The target was a G domain-containing protein from Pseudomonadota.

Target sequence: MDAYILIGNANTRKTSVVRSLTGCFNRSVRDIQLQSSKRPQRFYARVGTLQITRTSIDDFIQEVTRSRCEAVVFCLSPTAYKTDLETFPDAQAYVAALRERGWHIKGVAVLGQDGGGVRAPNLRQYTQAPTAPVNVTSRDVRAQFGWL

Starting binder sequence: NMSPAEASYWFKMTDEDPDFMVREARKNGLTTSQALERLRDSLIALGRLDQAAEIQMFVLIARREDAEAAAEAQQ

Predicted structure:
Amino acid sequence: MDAYILIGNANTRKTSVVRSLTGCFNRSVRDIQLQSSKRPQRFYARVGTLQITRTSIDDFIQEVTRSRCEAVVFCLSPTAYKTDLETFPDAQAYVAALRERGWHIKGVAVLGQDGGGVRAPNLRQYTQAPTAPVNVTSRDVRAQFGWL
Amino acid sequence: NMSPAEASYWFKMTDEDPDFMVREARKNGLTTSQALERLRDSLIALGRLDQAAEIQMFVLIARREDAEAAAEAQQ
């Protein structure tokens, strides 16, 4: 599974950026044309962090697997969900678990100052995202991810 | 039309809580796109045109999803 991740705290505009980026209001399947591909890829698109939507690592993997998509775009908070740190851990724990299951992290966009210490080959930070126009941030993320 | 404070709250919550607009639309007997249209119109009336443009994008997304759901129900 190829994964594209947006990471940010509250008030970094990550929900609005993902909606603009994907054309998905909450959860949907979208066809996305990659620069590296001859045909559109089937993406599972999901708005809202896994933590705020109370989606455990295992529940998320099952949800994405059921979608029968080729790739996924989703959001993480840099930090764990404060009332259940073990079930809804920080961004590093989610990413580590997904890598352990053979997922490839194809891009990480950090909105604002805090990416939760996540590392990836294709990682960019958008420190102006909390105050920038959403369509500008989403255009730049789309370019980073190699989406047309 | 919403008051300035109410429009600010709805605009903020649409971003912070991904399910906010769905929940508020349901309480008011509206579709998600209809609730977003009301917010957009209030933002226009308040002269908050950058915010209204952002909500208009969400209106279009929600309308597309409503159309997809309707097409699926016809199968």

None of these binders was made or tested; every structure and binding effect was predicted.

## Mutant 1: V22E and A71R

Let's begin with two binder mutations, V22E in helix 2 and A71R in helix 4, which together were expected to enhance affinity. Valine had only grazed the target's F25 and N26, whereas the longer, polar glutamate hydrogen-bonded to N26. Position 71 had no lasting target contact before or after. That made V22E the likelier contributor, though the pair could not prove it. Both went into the template, the best design so far.

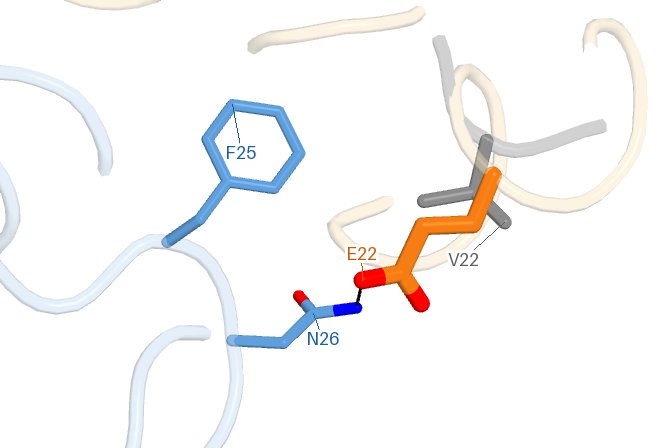
V22E beside target F25 and N26, with the old side chain in gray, the new one in orange and target residues in blue. These views use one predicted model apiece and draw its polar contacts as dashes; the description keeps to bonds found in a majority of the models.

## Mutant 2: P18R and E65D

With P18R in helix 2 and E65D in helix 4, predicted affinity fell sharply. The proline had rested against target V47 and G48, its backbone hydrogen-bonding to R19 and N26. The glutamate had bonded to the backbone of target F25 and formed a salt bridge with R30. The mutant could not be placed reliably on the target, so we could not divide the blame. The template stood.

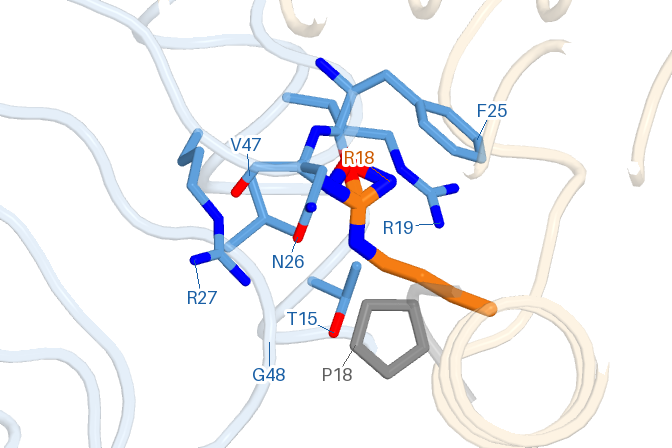
P18R among target residues including R19, N26, V47 and G48.

## Mutant 3: M21F

Next came M21F in helix 2, and this mutant was predicted to bind better. Both side chains lay against target F25, but an aromatic ring plausibly offered it a broader, more rigid partner. Nearby contacts shifted too: binder D19 gained a salt bridge to target R27, while binder P18 lost its backbone bond to target R19. M21F joined the template.

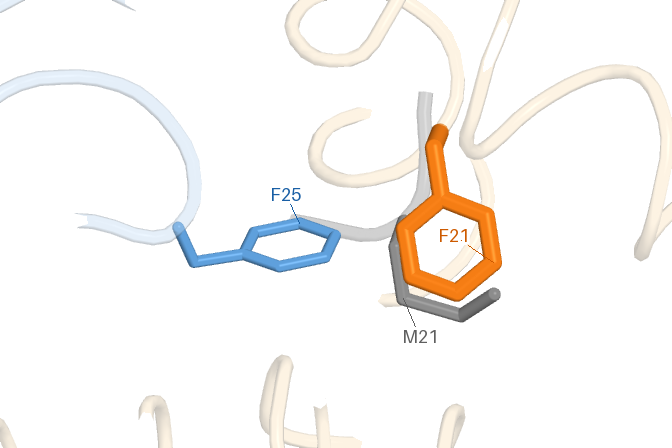
M21F beside target F25, with the old binder laid onto the new pose.

## Mutant 4: L60V

L60V, in helix 4, left predicted affinity about the same. Neither side chain kept in touch with the target, so a smaller hydrophobic residue presumably changed little at the interface. The template kept its leucine.

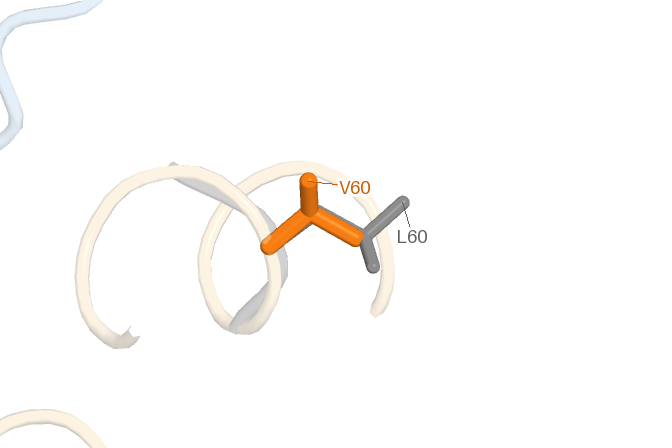
L60V, with no target residue near enough to draw.

## Mutant 5: E22A and E68L

Pairing E22A with E68L was expected to reduce affinity greatly. Alanine gave up the packing against target F25 and N26, along with the hydrogen bond to N26. Over in helix 4, leucine merely brushed target R30, where binder E68 had made a salt bridge. Either loss could have mattered, and neither mutation was kept.

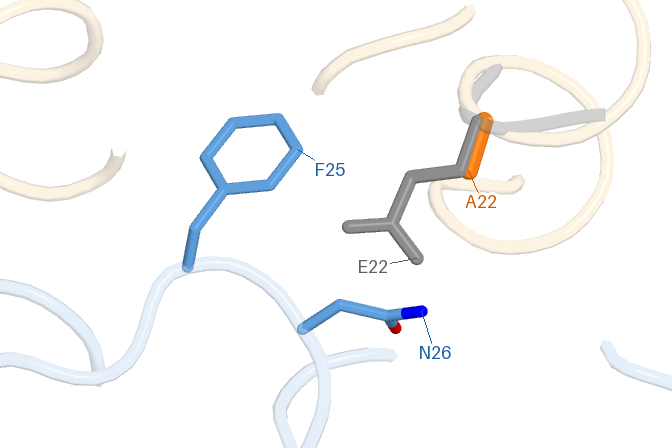
E22A next to target F25 and N26.

## Mutant 6: P18L

P18L came alone, and predicted affinity was far lower. In the template, the proline sat against target N26 and G48; with leucine, no dependable bound arrangement emerged. Remember that proline's ring restrains the backbone and often suits the beginning of a helix. Leucine was hydrophobic too, but perhaps could not supply that shape. Proline stayed.

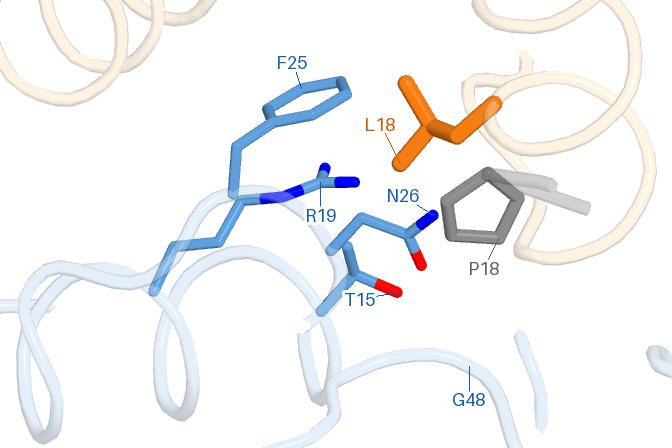
P18L laid onto the earlier design's pose, near target R19, N26 and G48.

## Mutant 7: M57H and E65L

Two helix 4 mutations, M57H and E65L, made little difference to predicted affinity. Histidine lay against target S20, where methionine had met S16. Leucine lost the glutamate's bond to the target F25 backbone and traded its salt bridge with R30 for simple packing. Those polar contacts were apparently dispensable, or offset by other changes, such as a regained backbone bond from binder D15 to target T15. The template was unchanged.

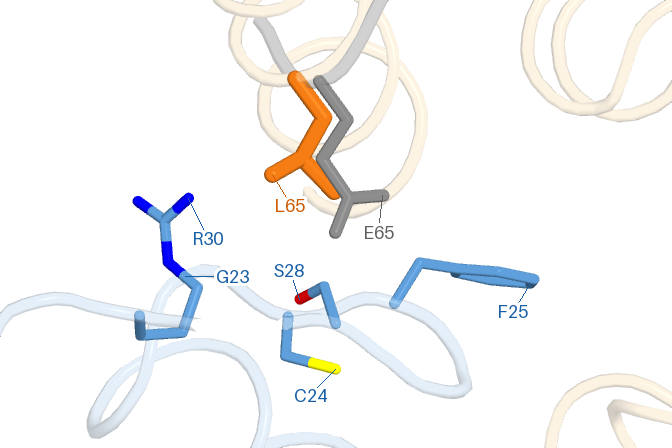
E65L with target residues including C24, F25 and R30.

## Mutant 8: P18N

The P18N mutant was predicted to bind much worse and was dropped. Proline's fit against target N26 and G48 gave way to an uncertain placement of the binder. A small polar side chain had failed as leucine had, again suggesting that the ring itself mattered.

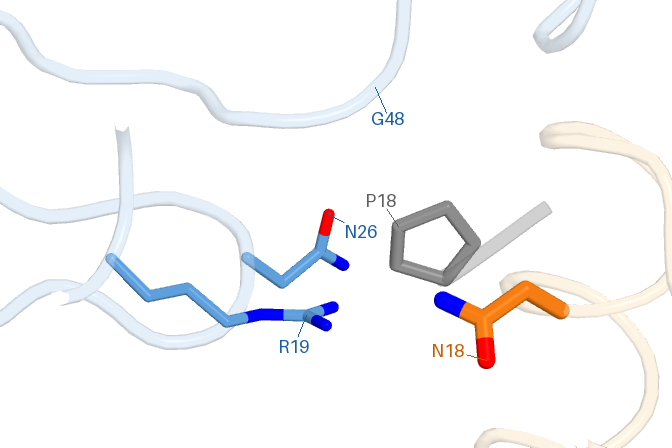
P18N superimposed on the earlier design's pose, with target R19, N26 and G48.

## Mutant 9: P18A and L36Y

When P18A was combined with L36Y in helix 3, predicted affinity fell steeply. Binder L36 had touched target F25, and the proline N26 and G48, but the mutant gave no trustworthy complex to compare. Tyrosine might have crowded F25, although losing proline could have been enough. Both were left behind.

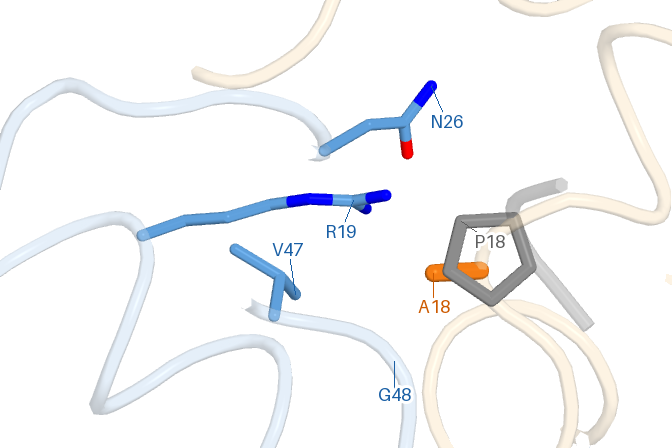
P18A near target R19, N26, V47 and G48.

## Mutant 10: D15L and E54V

With D15L in helix 1 and E54V in helix 4, predicted affinity rose. Aspartate had hydrogen-bonded to target T15; leucine packed against that threonine and bonded to it through the binder backbone. Valine lost glutamate's hydrogen bond to target S16 and scarcely reached it. Charged groups are costly to strip of water, so removing them from this patch may have outweighed the lost bond. Neither mutation was isolated, and both entered the template.

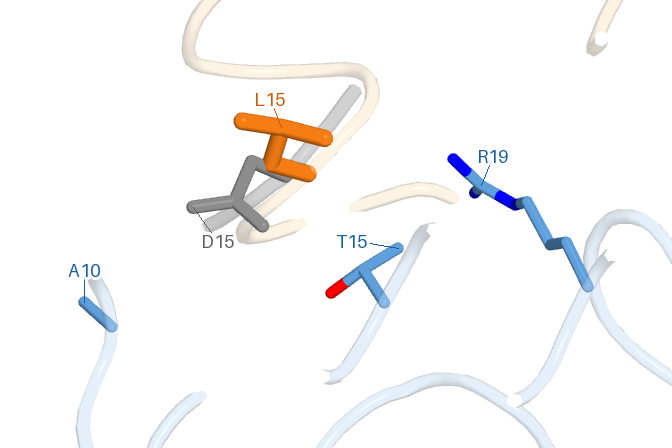
D15L alongside target A10, T15 and R19.

## Mutant 11: E22S

E22S was expected to reduce affinity substantially. Serine can form hydrogen bonds, but it was apparently too short to reach target N26, and it only skimmed F25. Farther away, binder E65 gained contacts with target F25 and N26 but lost its salt bridge to R30. The template retained glutamate.

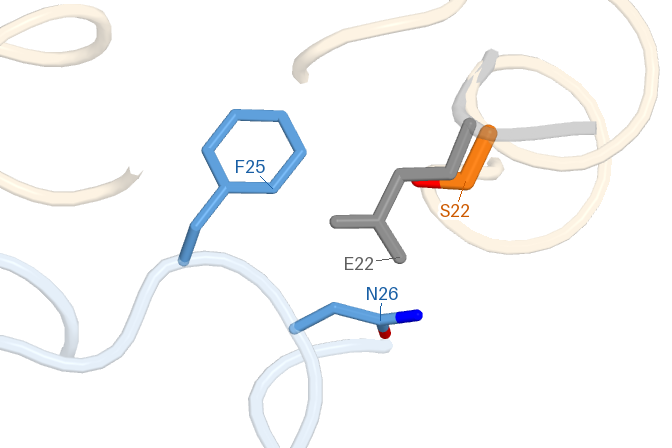
E22S with target F25 and N26.

## Mutant 12: E22K

For E22K, predicted affinity was also much lower. Notice that lysine preserved the packing against target F25 and N26, yet lacked the hydrogen bond to N26 and reversed the charge. Length alone therefore seemed insufficient: the position appeared to need both reach and an acidic, hydrogen-bond-accepting tip. Glutamate stayed again.

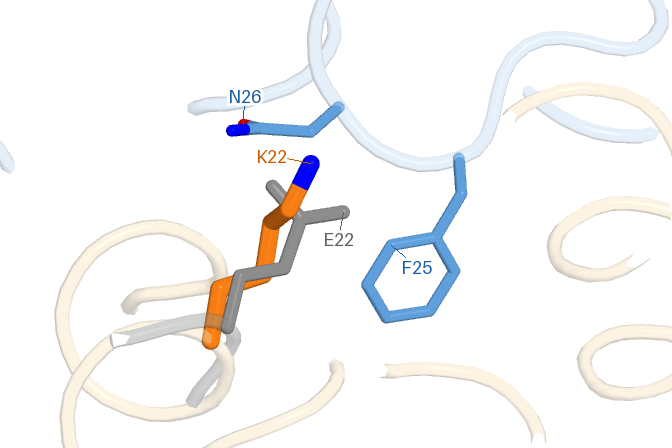
E22K beside target F25 and N26.

## Mutant 13: L15D and M57K

The mutant carrying L15D and M57K was predicted to bind far worse. Aspartate kept leucine's contacts with target T15, so those offered no explanation. Lysine lost methionine's packing against target S16 and V134, and its helix 4 neighbors F58 and I61 also shed contacts. Either new charge might have unsettled the interface, and neither was carried forward.

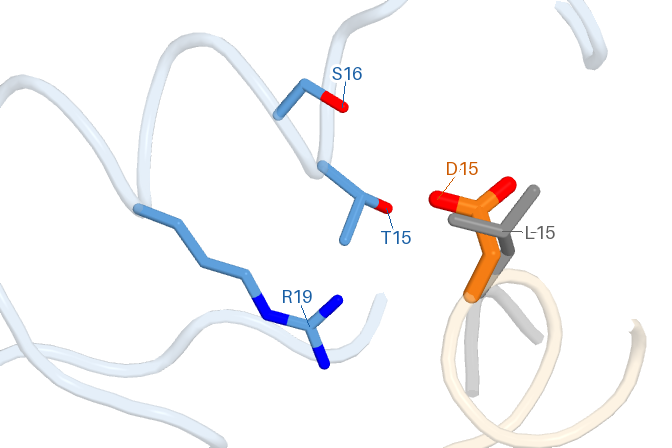
L15D near target T15, S16 and R19.

## Mutant 14: D19G and E65L

Predicted affinity hardly moved with D19G and E65L. Glycine gave up a hydrogen bond to target N26 and the salt bridge to R27. Leucine still touched target C24 but lost the polar links to F25 and R30. Binder P18 picked up a contact with target F25, perhaps compensating a little. Even so, attractive-looking salt bridges had vanished at little apparent cost. The template remained as it was.

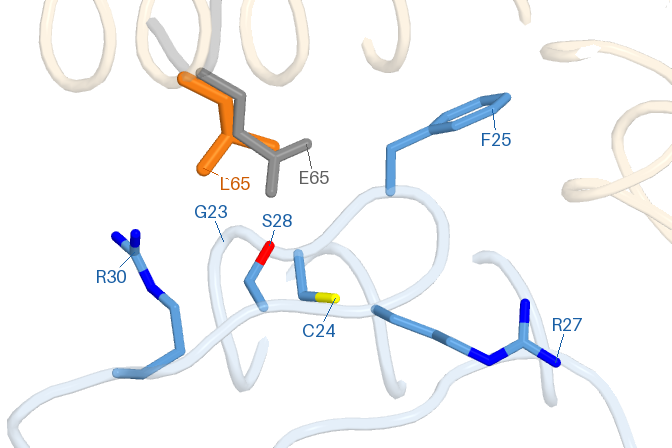
E65L among target residues including C24, F25, R27 and R30.

## Mutant 15: P18E

P18E was expected to reduce affinity severely, and was not adopted. Where proline had nestled against target N26 and G48, glutamate yielded no reliable binding geometry. Hydrophobic, neutral polar and acidic replacements had now each failed alone, pointing to shape more than charge.

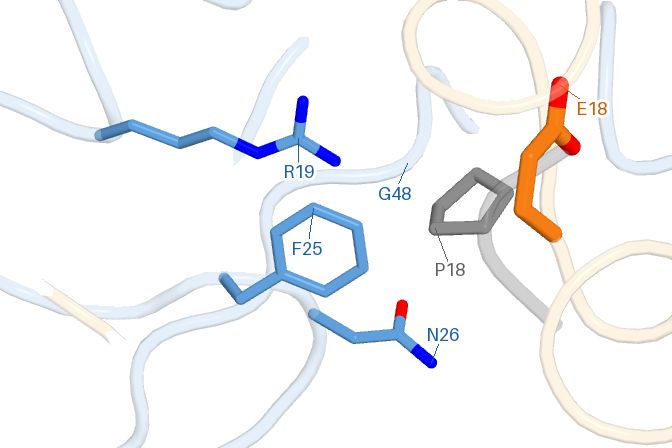
P18E overlaid on the earlier design's pose, with target R19, F25, N26 and G48.

## Mutant 16: T14V and M57E

With T14V in helix 1 and M57E in helix 4, the mutant was predicted to bind about as well as the template, which stayed in place. Valine preserved the backbone hydrogen bond to target R19 and added packing against F25. Glutamate lost methionine's contacts with target S16 and V134. A gain may have balanced a loss, or both may have been minor.

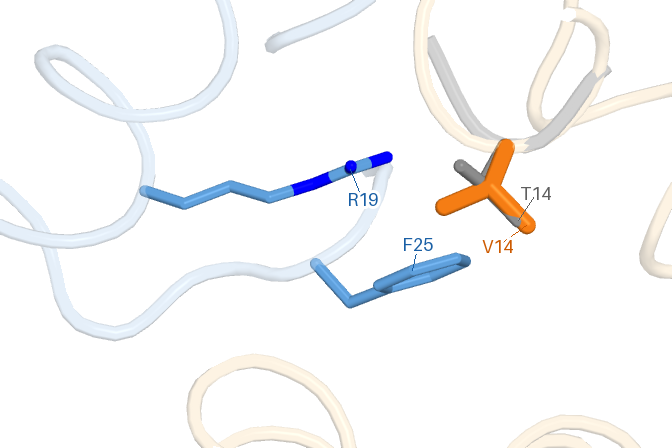
T14V next to target R19 and F25.

## Mutant 17: F58V

Predicted affinity fell with F58V, in helix 4. Phenylalanine had spanned target S16, R19 and F25, whereas valine no longer reached S16. Binder F21 also lost touch with target F25, and binder M57 with target S16. The large ring probably both filled space and supported its neighbors, and the template kept it.

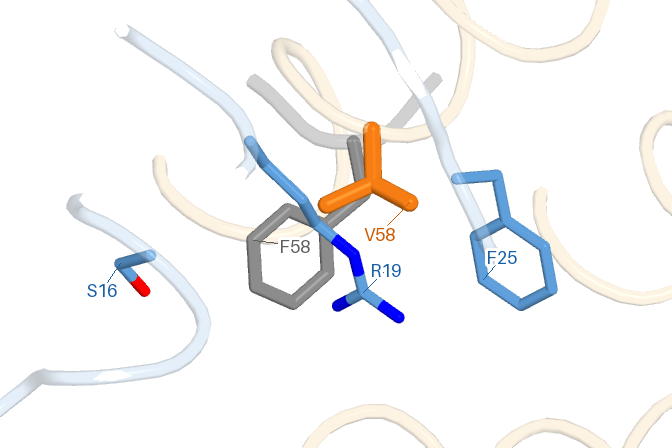
F58V with target S16, R19 and F25.

## Mutant 18: P18N and F58V

Putting P18N and F58V together gave far lower predicted affinity. Proline had met target N26 and G48, and phenylalanine S16, R19 and F25; without them, the binder found no convincing position. Each mutation had been harmful alone, and P18N by itself had produced the same uncertainty. The pair was discarded.

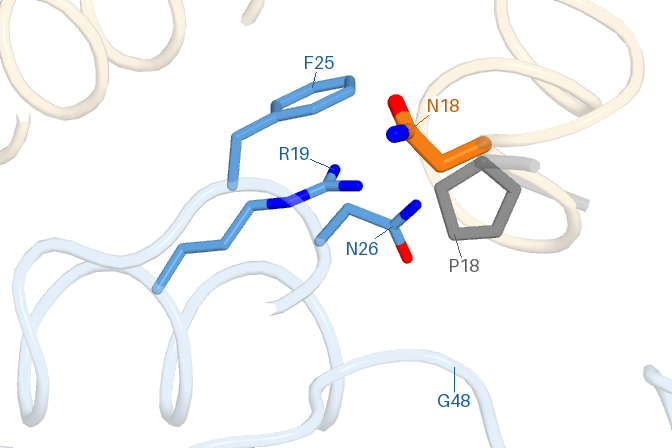
P18N, with the mutant laid onto the earlier design's pose, near target R19, F25, N26 and G48.

## Mutant 19: E16F and D19I

The combination of E16F in helix 1 and D19I in helix 2 was predicted to bind much worse. Binder E16 had only brushed target I52 and T53, while binder D19 had bonded to target N26 and R27. The new complex was too uncertain to read. Since glycine at position 19 had been tolerated alongside E65L, added hydrophobic bulk at either site seemed a likelier cause than the lost bonds alone. The template held.

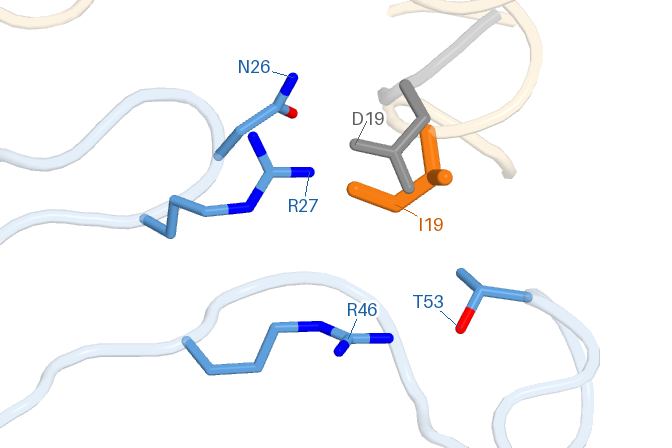
D19I near target N26, R27, R46 and T53.

## What the predictions favored

So the best design was mutant 10, carrying D15L, M21F, V22E, E54V and A71R. It was predicted to bind far better than the starting binder, with a confidently modelled interface.

Final binder sequence: NMSPAEASYWFKMTLEDPDFFEREARKNGLTTSQALERLRDSLIALGRLDQAAVIQMFVLIARREDAEAAREAQQ

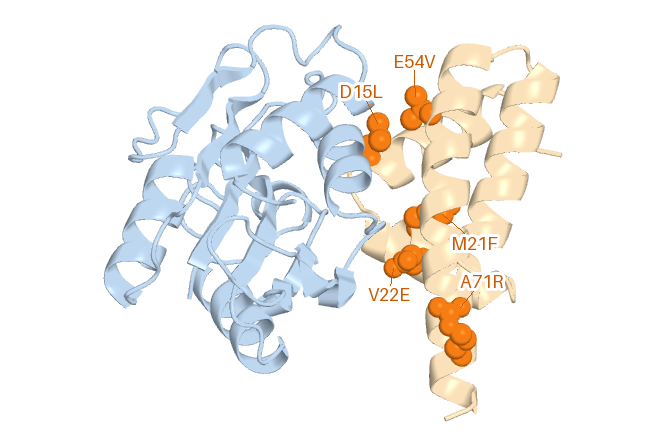
The whole final complex, with the target pale blue, the binder pale orange and side chains that differ from the start as orange spheres.

If you take away one idea, make it this: the predictions favored a largely hydrophobic cradle around target F25. Binder F21, T32, L36, F58 and I61 lined it, with phenylalanine preferred over methionine at 21 and over valine at 58. Beside it, they favored a rigid proline at binder position 18, against target N26 and G48, and a glutamate at 22, long enough to hydrogen-bond to target N26. Near target T15 and S16, nonpolar residues at binder positions 15 and 54 were preferred as a pair over acidic ones.

The salt bridges from binder D19 and E65 appeared negotiable, while the one from E68 was never examined alone. The clearest things to avoid, for predicted affinity, were replacing binder P18, shortening E22 or reversing its charge, and shrinking F58. Paired mutations also cautioned against aspartate at 15 with lysine at 57, and against bulky hydrophobic residues at 16 and 19.